# An antibody Fv against a YHS domain-containing protein

The surface covered by this antibody was a short, lysine-rich helical stretch and the loops beside it, which presented a methionine and a pair of neighbouring cysteines. It belonged to a YHS domain-containing protein from the PVC group of bacteria. Every structure here was computed, and every verdict on binding was inferred from those models, with nothing measured.

Target: MKKRLLIGMMMIAATAVFAEPQTTCPVMKGNKVNPKLYVDADGYRIYVCCGGCKKTIKADPKKYIEQMKAEGVELEKAPETKGDNTSAEKE

Starting Fv: VH: DVKLQESGGGLVQPGGSLKLSCAASGFTFSSYHMSWVRQTPEKRLEWVAYISHGGTVTYYPDTVKGRFTISRDNAKNTLYLQMNSLKEDTAMYYCAREILTDQGLYIMDVWGAGTTVTVSS VL: DIQMTQSPSSLSASLGGKVTITCKASQDLMRLLAWYQHKPGKGPRLLIHYASTLQPGIPSRFSGSGSGRDYSFSISNLEPEDIATYYCLQYFNDDTFGGGTKLEIK

Predicted complex (target, then binder):
């Protein structure tokens, strides 16, 4: 009888461990993200809910990355850009 | 008192260039994002440039992109707008300070009195 | 591109009266709309942000409301210093102003 509860807990934990996309905007807190609106900064992809939110994050990306990590959000890694390997750190 | 004062406006021929300045006082200039907005002869307000507090992020509407360059000198408390290839750009130009709102976005709160640019044929 | 339609373009009202100005956006702004007062020879003055939040020092006879695409701005108990042009601004994306409303007191 306990196997379904353990499977349910394992499914929840597995979902959290495999880092689902963030669900809310770090700028306008509580607002659902738009998956087409994001900023790639400091190696992370940060989803937002409006165009003004992109501007806000770009102006100080470390602030929002630290805030999201402190809130327990599993940040999505930004896709690697197709480019010269010698310039991979220049972003 | 928070104060912004634009300068450098004047008469310029089509295709010409002009650089505007905005002197800031009464606040820590280097902590604030800044914008330029213009008012056309038809009394329409148009945002034309944005720069982040550190000067590393800029945005422009398509109408001026590639022709206008916003910059700042935080040591001199001065904002600039370099305008090149002038055409339908006759307007009163305002600089504005952006403040953080409770919703996490920025809005222009304090504006200067403006400087006039006239592009004459 | 977000289009802002502000109405009316001009109006005339009596001292002590009330006026209402509207702005309609081409899309949902999530209440990211501000109202500005502009007098000749001065820079615009921020009155309201987030559709209805009054700036410090602005008299309570100024008010704003709305959500989605439809927003209103009102001035009650009109005073002579309210003679100005009023603009809405959307700041959801790439700041766009409404066309303005010139207010006269008759």
């Amino acid at each position: 009888m306990k196997k379904r509860l353990l499977i349910g807990m394992m499914m929840i934990a597995a979902t959290a461990v495999f880092a689902e996309p963030q669900t809310t905007c770090p700028v306008m807190k509580g607002n659902k993200v738009n998956p087409k609106l994001y900023v790639d900064a400091d190696g992370y992809r940060i989803y937002v809910c409006c165009g003004g939110c992109k501007k806000t994050i770009k102006a100080d990306p470390k602030k929002y990355i630290e805030q999201m990590k402190a809130e327990g959000v599993e940040l999505e890694k930004a896709p690697e850009t197709k480019g010269d390997n010698t310039s991979a750190e220049k972003e | 008192d928070v104060k912004l004062q634009e300068s450098g406006g004047g008469l310029v021929q089509p295709g010409g260039s002009l650089k505007l300045s905005c002197a800031a006082s009464g606040f820590t200039f280097s902590s604030y994002h800044m914008s330029w907005v213009r008012q056309t002869p038809e009394k329409r307000l148009e945002w034309v440039a944005y720069i982040s507090h550190g000067g590393t992020v800029t945005y422009y509407p398509d109408t001026v992109k590639g022709r206008f360059t916003i910059s700042r000198d935080n040591a001199k408390n001065t904002l600039y707008l370099q305008m090149n290839s002038l055409k339908e750009d006759t307007a009163m130009y305002y600089c504005a300070r952006e403040i953080l709102t409770d919703q996490g976005l920025y809005i222009m709160d304090v504006w200067g009195a403006g400087t006039t640019v006239t592009v004459s044929s | 591109d977000i289009q802002m339609t502000q109405s009316p373009s001009s109006l005339s009202a009596s001292l002590g009266g009330k006026v209402t100005i509207t702005c309609k956006a081409s899309q949902d702004l999530m209440r990211l709309l501000a109202w500005y007062q502009h007098k000749p020879g001065k820079g615009p003055r921020l009155l309201i942000h987030y559709a209805s939040t009054l700036q410090p020092g602005i008299p309570s006879r100024f008010s704003g409301s709305g959500s989605g695409r439809d927003y209103s701005f009102s001035i009650s108990n009109l005073e002579p210093e309210d003679i100005a042009t009023y603009y809405c601004l959307q700041y959801f994306n790439d700041d766009t102003f409404g066309g303005g409303t010139k207010l006269e007191i008759k």

Numbering runs sequentially along each chain and follows no antibody scheme. Binder residues are called heavy or light, and all others belong to the target.

At the start, heavy CDR-H2 lay against the target's Lys55 and Lys58. Heavy Leu105, in CDR-H3, sat where the loops met the helix. The light chain covered the region around the target's Cys50, and the backbone of light Phe92 hydrogen-bonded to that of Gly51 and Gly52. This design was the first lead, and each candidate was built from and compared with the current lead.

## Heavy CDR-H3 and CDR-H2 along the helix

The first candidate, heavy L105Y/Y106W, was predicted to weaken binding greatly. Heavy Leu105 had nestled against the target's Val27, Met28, Cys50, Gly52 and Cys53, while heavy Tyr106 grazed Thr56. With both enlarged, the Fv could not be placed reliably. Crowding was a plausible cause, though neither replacement could be blamed individually.

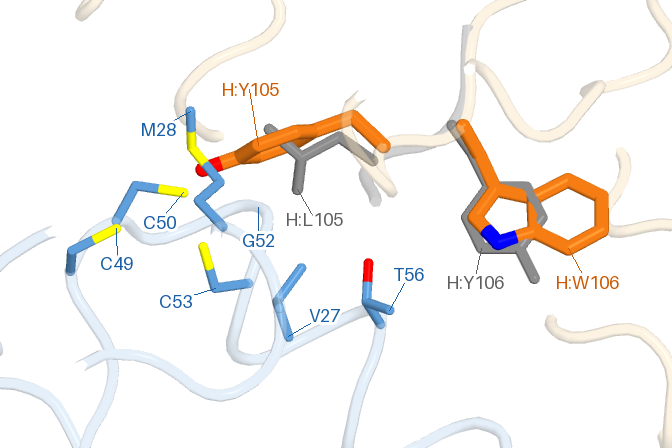
Heavy L105Y/Y106W overlaid on the earlier pose near target Met28, Cys50 and Thr56, with old side chains gray, new ones orange and target residues blue. Only one of the repeated predictions is pictured each time, with dashes for its possible hydrogen bonds; some don't hold up in repeat predictions, and the text doesn't count them.

Heavy Y106E alone was also predicted to weaken binding. The tyrosine's contact with Thr56 had been faint, yet the glutamate left the binding arrangement uncertain. Despite the target's nearby lysines, an acid was apparently a poor substitute for this ring.

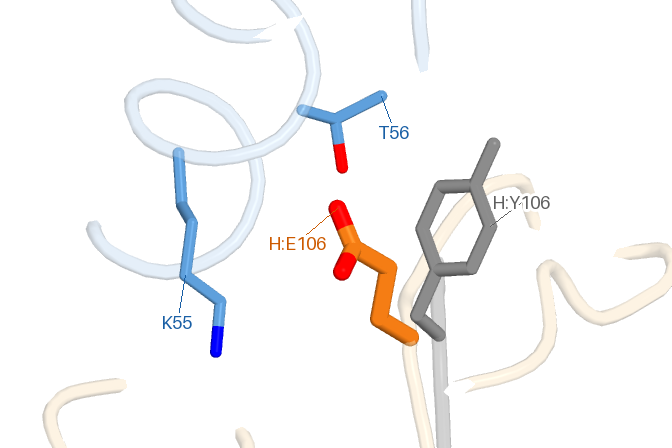
Heavy Y106E beside target Lys55 and Thr56.

With heavy Y50Q, binding was predicted to strengthen. In CDR-H2, the tyrosine had rested against Lys55, whereas glutamine hydrogen-bonded to it, as an amide oxygen readily can. The Fv also shifted and heavy Leu105 lost touch with Val27, so the new bond may not have been the whole explanation. This candidate became the current lead.

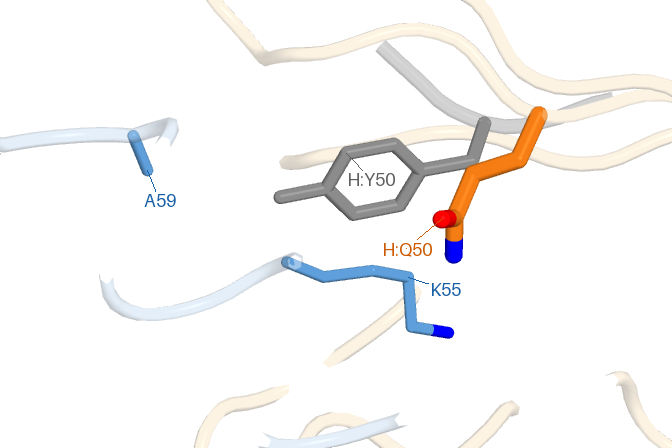
Heavy Y50Q with target Lys55 and Ala59.

Combining heavy V57E/L105Y/Y106V with light Y50E was predicted to weaken binding sharply. In the lead, heavy Leu105 lay against Met28, Gly52 and Cys53, and heavy Tyr106 against Thr56. Heavy Val57 only brushed Lys58, as light Tyr50 did Met28. No dependable complex emerged, and the effects of the added charges could not be separated from those of reshaping CDR-H3.

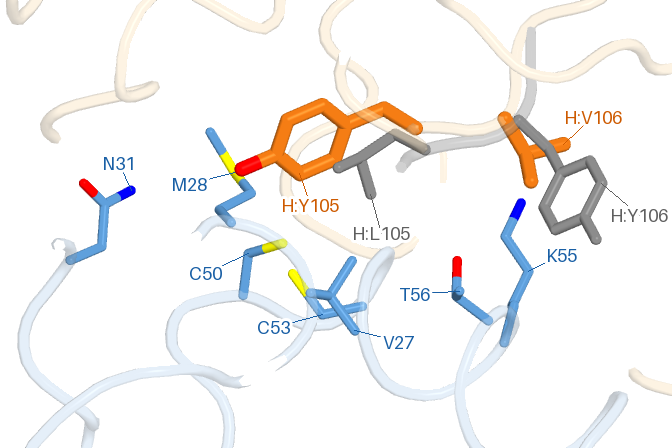
Heavy L105Y/Y106V superimposed on the earlier pose, near target Met28, Cys53 and Thr56.

Heavy Y106F left predicted binding about the same, and the lead stayed. Phenylalanine leaned on Thr56 just as tyrosine had. Taken with the glutamate result, this suggested that the ring mattered more than its hydroxyl.

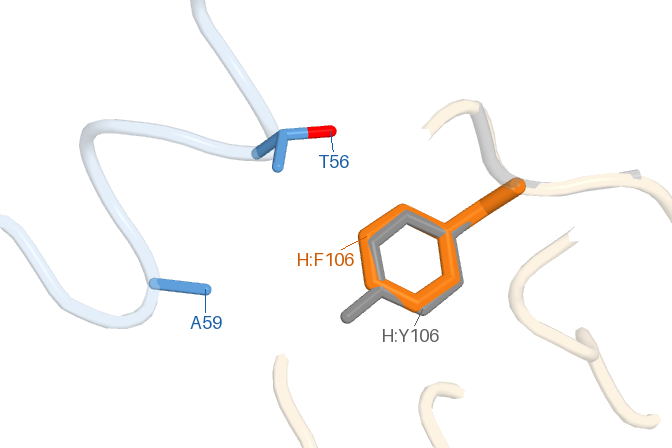
Heavy Y106F next to target Thr56 and Ala59.

## The light chain over the cysteine loop

Heavy L100G with light Y50K/F92N/N93Q was predicted to weaken binding severely. Light Phe92 had covered Cys50, and light Asn93 had met Gly51. Heavy Leu100 and light Tyr50 had only skimmed Thr56 and Met28, respectively. The candidate had no trustworthy placement. Losing the ring over Cys50 was one possible reason among several.

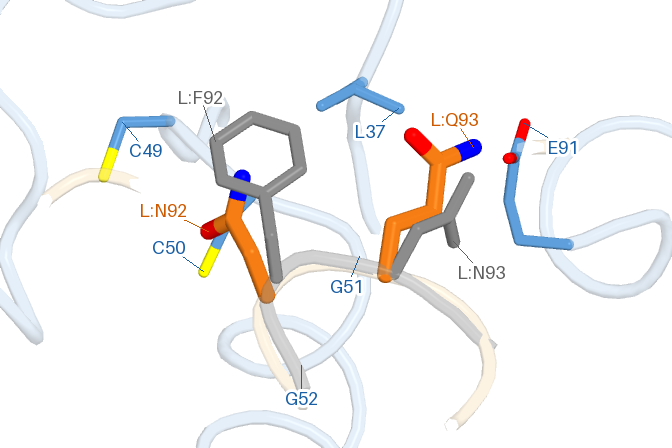
Light F92N/N93Q laid onto the earlier pose, by target Cys50, Gly51 and Gly52.

For light L32I/F92M/N93M/D94T, the prediction was again much weaker binding. Light Leu32 had touched Met28 and Cys50, while light Asp94 had no lasting partner on the target. These replacements also removed the light Phe92 ring and the light Asn93 amide, and the complex became too uncertain to interpret. Flexible, nonpolar methionines evidently did not suffice in this combination.

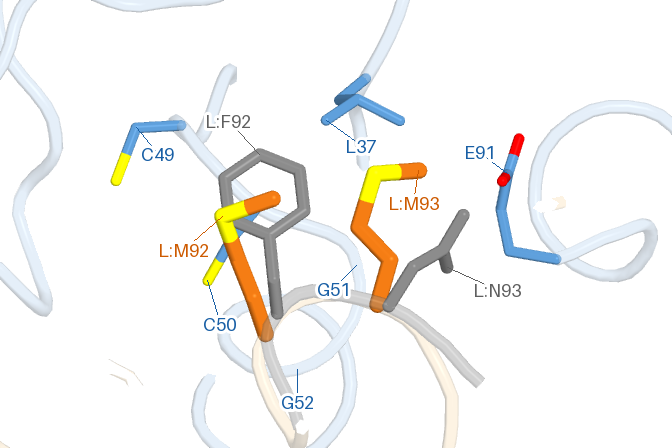
Light F92M/N93M laid onto the earlier pose, by target Cys49, Cys50 and Gly51.

Light L32S made no appreciable difference to predicted binding and was not kept. The small serine lost Cys50 and scarcely reached Met28. Light Met30 also let go of Cys49, while heavy Tyr106 gained contact with Lys55. Either these changes offset one another or the leucine had contributed little.

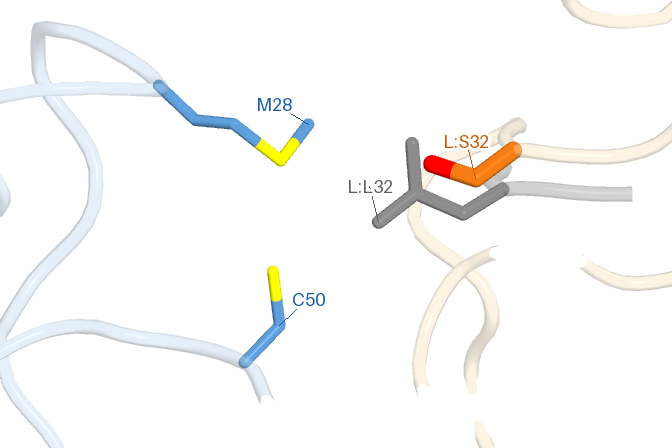
Light L32S facing target Met28 and Cys50.

## The heavy-chain rim and CDR-H3

Predicted binding was likewise unchanged by heavy H53M, so the lead remained. The histidine had just grazed Ala59, and methionine made no persistent contact, as might be expected at the edge of an interface.

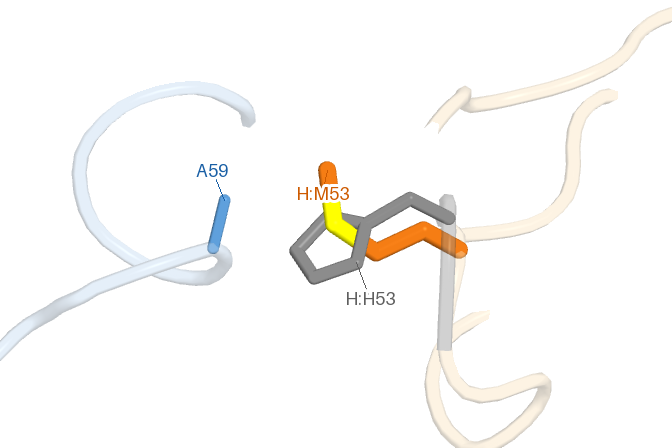
Heavy H53M near target Ala59.

Heavy Y59Q/L105W was predicted to weaken binding drastically. Heavy Tyr59 had lain along Lys55 and Lys58, and heavy Leu105 against Met28, Gly52 and Cys53. The Fv no longer settled convincingly on the target. Every candidate with an aromatic at heavy 105 had now fared badly, hinting at limited room, although each carried other replacements.

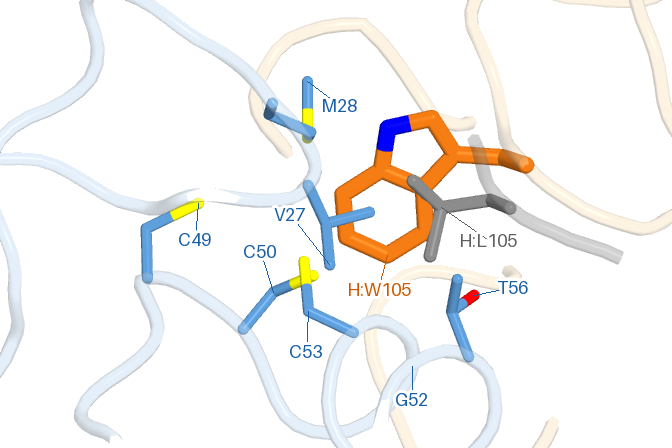
Heavy L105W overlaid on the earlier pose, among target Met28, Cys50, Gly52 and Cys53.

## Light CDR-L3 and the neighbouring heavy loops

Heavy Q50Y/D102P together with light F92W/D95P was predicted to strengthen binding. Light Trp92 kept the Cys50 contact and the backbone bonds to Gly51 and Gly52, and its larger ring also reached Leu37. Heavy 50, a tyrosine once more, traded its hydrogen bond for packing against Lys55.

Neither of the replaced aspartates had held a stable contact. Light Pro95 now brushed Lys55, while heavy Pro102 stayed clear of the target. Prolines can stiffen loops, but their role here was untested. Elsewhere, heavy Tyr59 gained a hydrogen bond to Lys58, and light Met30 met Met28. All four replacements passed into the current lead.

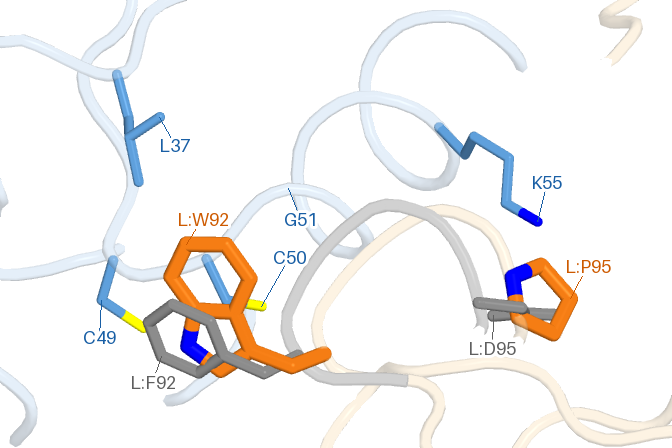
Light F92W/D95P with target Leu37, Cys50, Gly51 and Lys55.

Reverting one of them, with light W92F, was predicted to weaken binding. Phenylalanine retained Cys50 and the backbone bonds but fell short of Leu37, and light Met30 lost Met28. A new salt bridge from heavy Glu98 to Lys55 did not make up the difference. This comparison isolated a benefit of tryptophan, probably its broader nonpolar coverage.

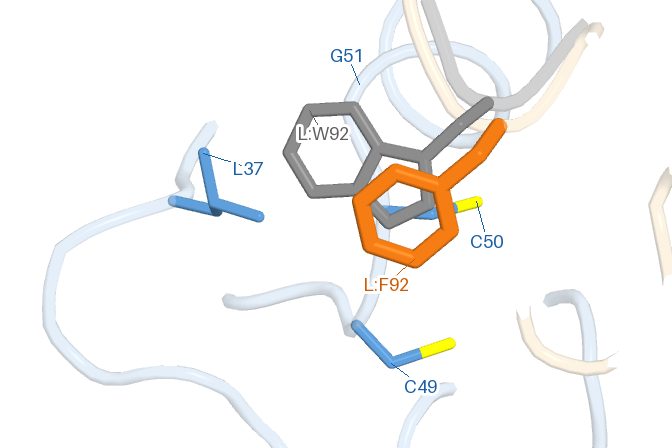
Light W92F with target Leu37, Cys49, Cys50 and Gly51.

Heavy Y50H with light P95I was predicted to weaken binding by a wide margin. Both original residues had touched Lys55, the proline only lightly, and neither successor held on to the target. Heavy Val57 and heavy Tyr59 also lost their contacts with Lys58, suggesting that CDR-H2 had loosened from the helix.

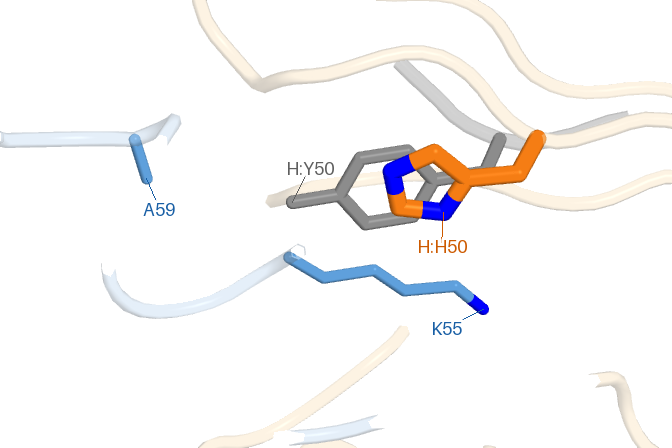
Heavy Y50H near target Lys55 and Ala59.

Weaker binding was also predicted for heavy Q103V/G104M/L105V plus light W92Y. Heavy 103 stayed in faint contact with Val27 and Met28. Heavy Met104 kept the glycine's backbone hydrogen bond to Thr56 and added contact with Val27. The shorter heavy Val105, however, lost Cys50 and Cys53.

Light Tyr92 preserved the Cys50 contact and its backbone bonds, and it gained a hydrogen bond to the backbone of Cys49, but it missed Leu37. Light Met30 exchanged Met28 for Asn31. The lost nonpolar contacts may have outweighed the gains, though no single replacement was isolated.

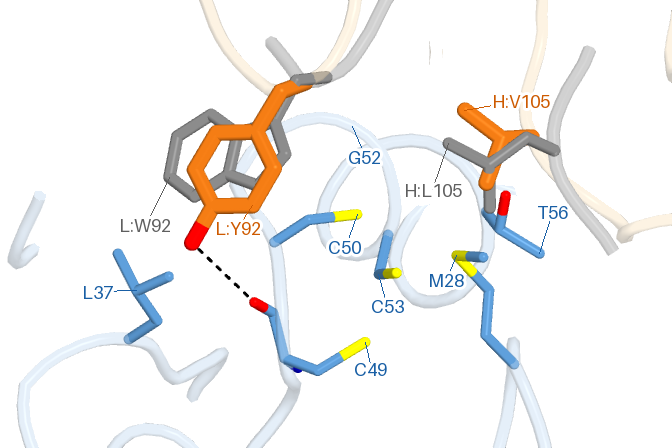
Light W92Y and heavy L105V with target Met28, Leu37, Cys49, Cys50 and Cys53.

## The heavy chain around target Lys55

Heavy H33Q/Y59Q was predicted to strengthen binding, and it became the current lead. In CDR-H1, heavy Gln33 brushed both Lys55 and Ala59, where histidine had brushed only Ala59. Heavy Gln59 gave up the tyrosine's contacts with Lys55 and Glu91, along with its hydrogen bond to Lys58.

Those local changes hardly explained the gain, which may have arisen in CDR-H3. Heavy Glu98 formed a salt bridge to Lys55, and heavy Tyr106 spread onto Lys55 and Ala59, although heavy Leu105 lost Cys50. The result also cast suspicion on the tryptophan in the earlier heavy Y59Q/L105W candidate, albeit in a different background.

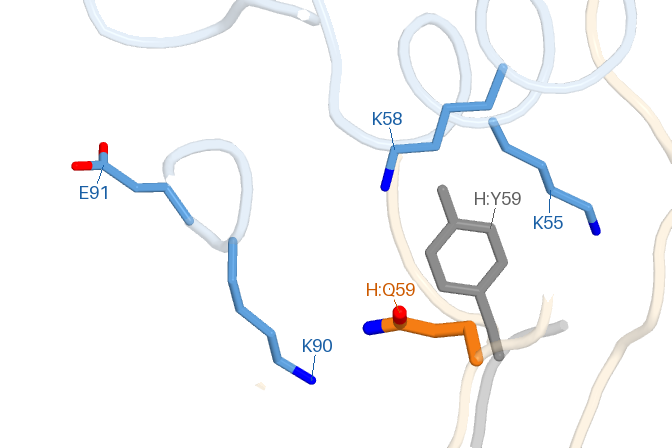
Heavy Y59Q with target Lys55, Lys58 and Glu91.

With heavy Y50R/V57I, predicted binding weakened steeply. The tyrosine had lain against Lys55 and the valine against Lys58, and no reliable arrangement replaced them. Arginine would put a positive charge beside a lysine, making repulsion a reasonable guess, though the bulkier isoleucine could have contributed.

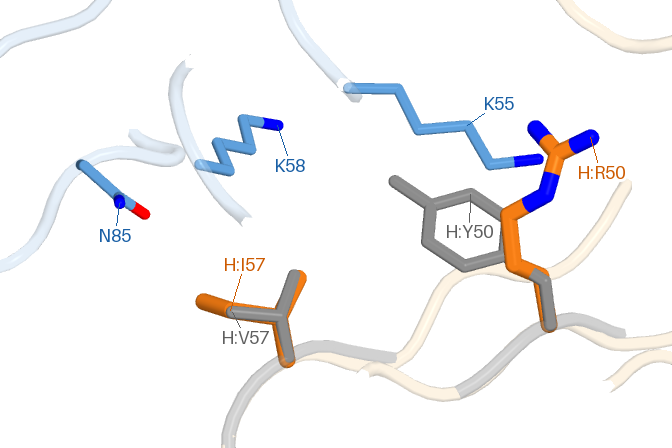
Heavy Y50R/V57I superimposed on the earlier pose, beside target Lys55 and Lys58.

Heavy L100T/Y106K with light W92M/D94A was predicted to weaken binding greatly. Heavy Leu100 had only skimmed Thr56 and Lys63, and light Asp94 had no regular partner. But heavy Tyr106 had covered Lys55, Thr56 and Ala59, and light Trp92 had covered Leu37 and Cys50. Removing both rings and bringing a lysine to a basic helix could explain why the placement became doubtful.

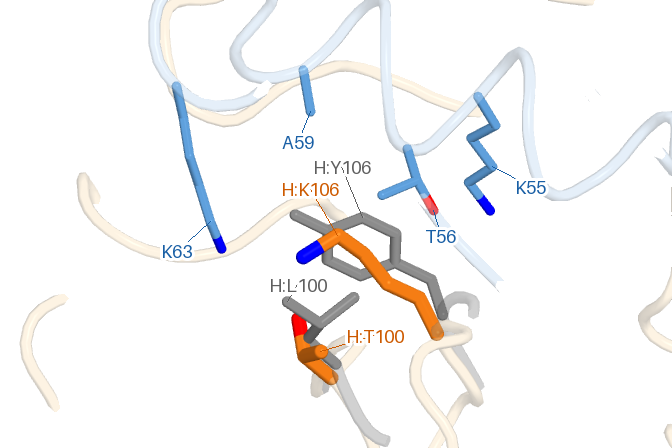
Heavy L100T/Y106K overlaid on the earlier pose, near target Lys55, Thr56, Ala59 and Lys63.

Heavy E98K/L100I, too, was predicted to leave binding far weaker, and it yielded no credible complex. Heavy Leu100 had been marginal at Thr56 and Lys63, whereas heavy Glu98 had paired with Lys55. Turning that attraction into repulsion was the likelier cause, although it was not tested alone.

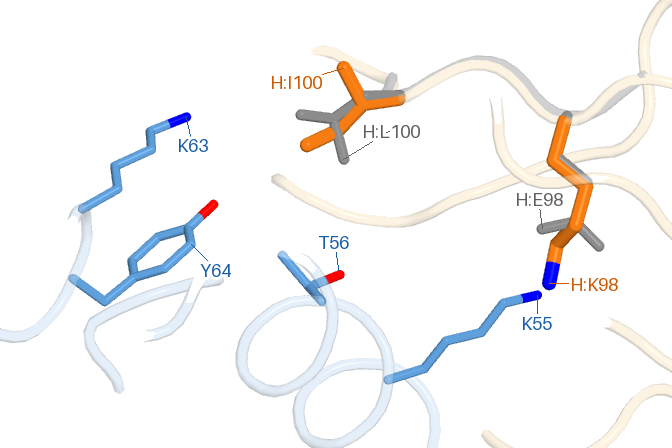
Heavy E98K/L100I laid onto the earlier pose, near target Lys55, Thr56 and Lys63.

## The resulting interface

The best design overall carried heavy H33Q/Y59Q/D102P and light F92W/D95P, with heavy 50 back at its original tyrosine. It was predicted to bind far more strongly than the starting Fv, through a confidently modelled interface.

Final Fv: VH: DVKLQESGGGLVQPGGSLKLSCAASGFTFSSYQMSWVRQTPEKRLEWVAYISHGGTVTQYPDTVKGRFTISRDNAKNTLYLQMNSLKEDTAMYYCAREILTPQGLYIMDVWGAGTTVTVSS VL: DIQMTQSPSSLSASLGGKVTITCKASQDLMRLLAWYQHKPGKGPRLLIHYASTLQPGIPSRFSGSGSGRDYSFSISNLEPEDIATYYCLQYWNDPTFGGGTKLEIK

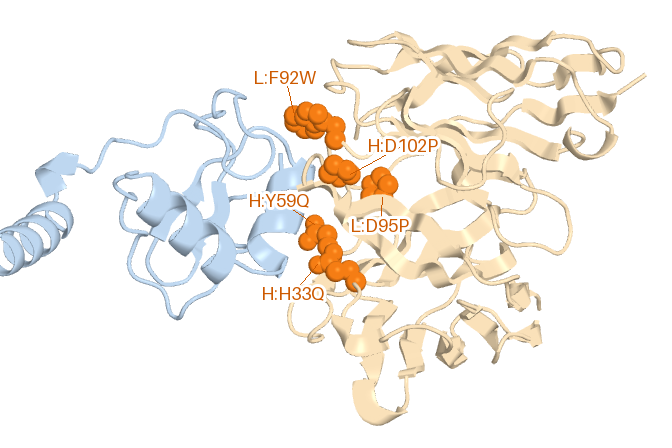
The whole final complex, with the target pale blue, the binder pale orange and side chains that differ from the start as orange spheres.

Over the target's loops, the predictions favored a broad aromatic at light 92. Tryptophan spanned Leu37 and Cys50 while its backbone bonded to Gly51 and Gly52. They also favored keeping a medium-sized aliphatic at heavy 105, where leucine fitted against Met28, Gly52 and Cys53. Light Met30 and light Leu32 added nonpolar contact with Met28, though serine was tolerated at light 32.

Along the helix, the predictions favored tyrosine or phenylalanine at heavy 106, an acid at heavy 98 to pair with Lys55, and tyrosine or glutamine at heavy 50 to meet that same lysine. Heavy Val57 rested against Lys58, and the backbone of heavy 104 bonded to Thr56.

The clearest things to avoid, each predicted to weaken binding by itself, were glutamate at heavy 106 and shrinking light Trp92 to phenylalanine. On evidence from combined replacements only, the predictions also argued against aromatics at heavy 105, non-aromatic residues at light 92, and positive charges facing the target's Lys55.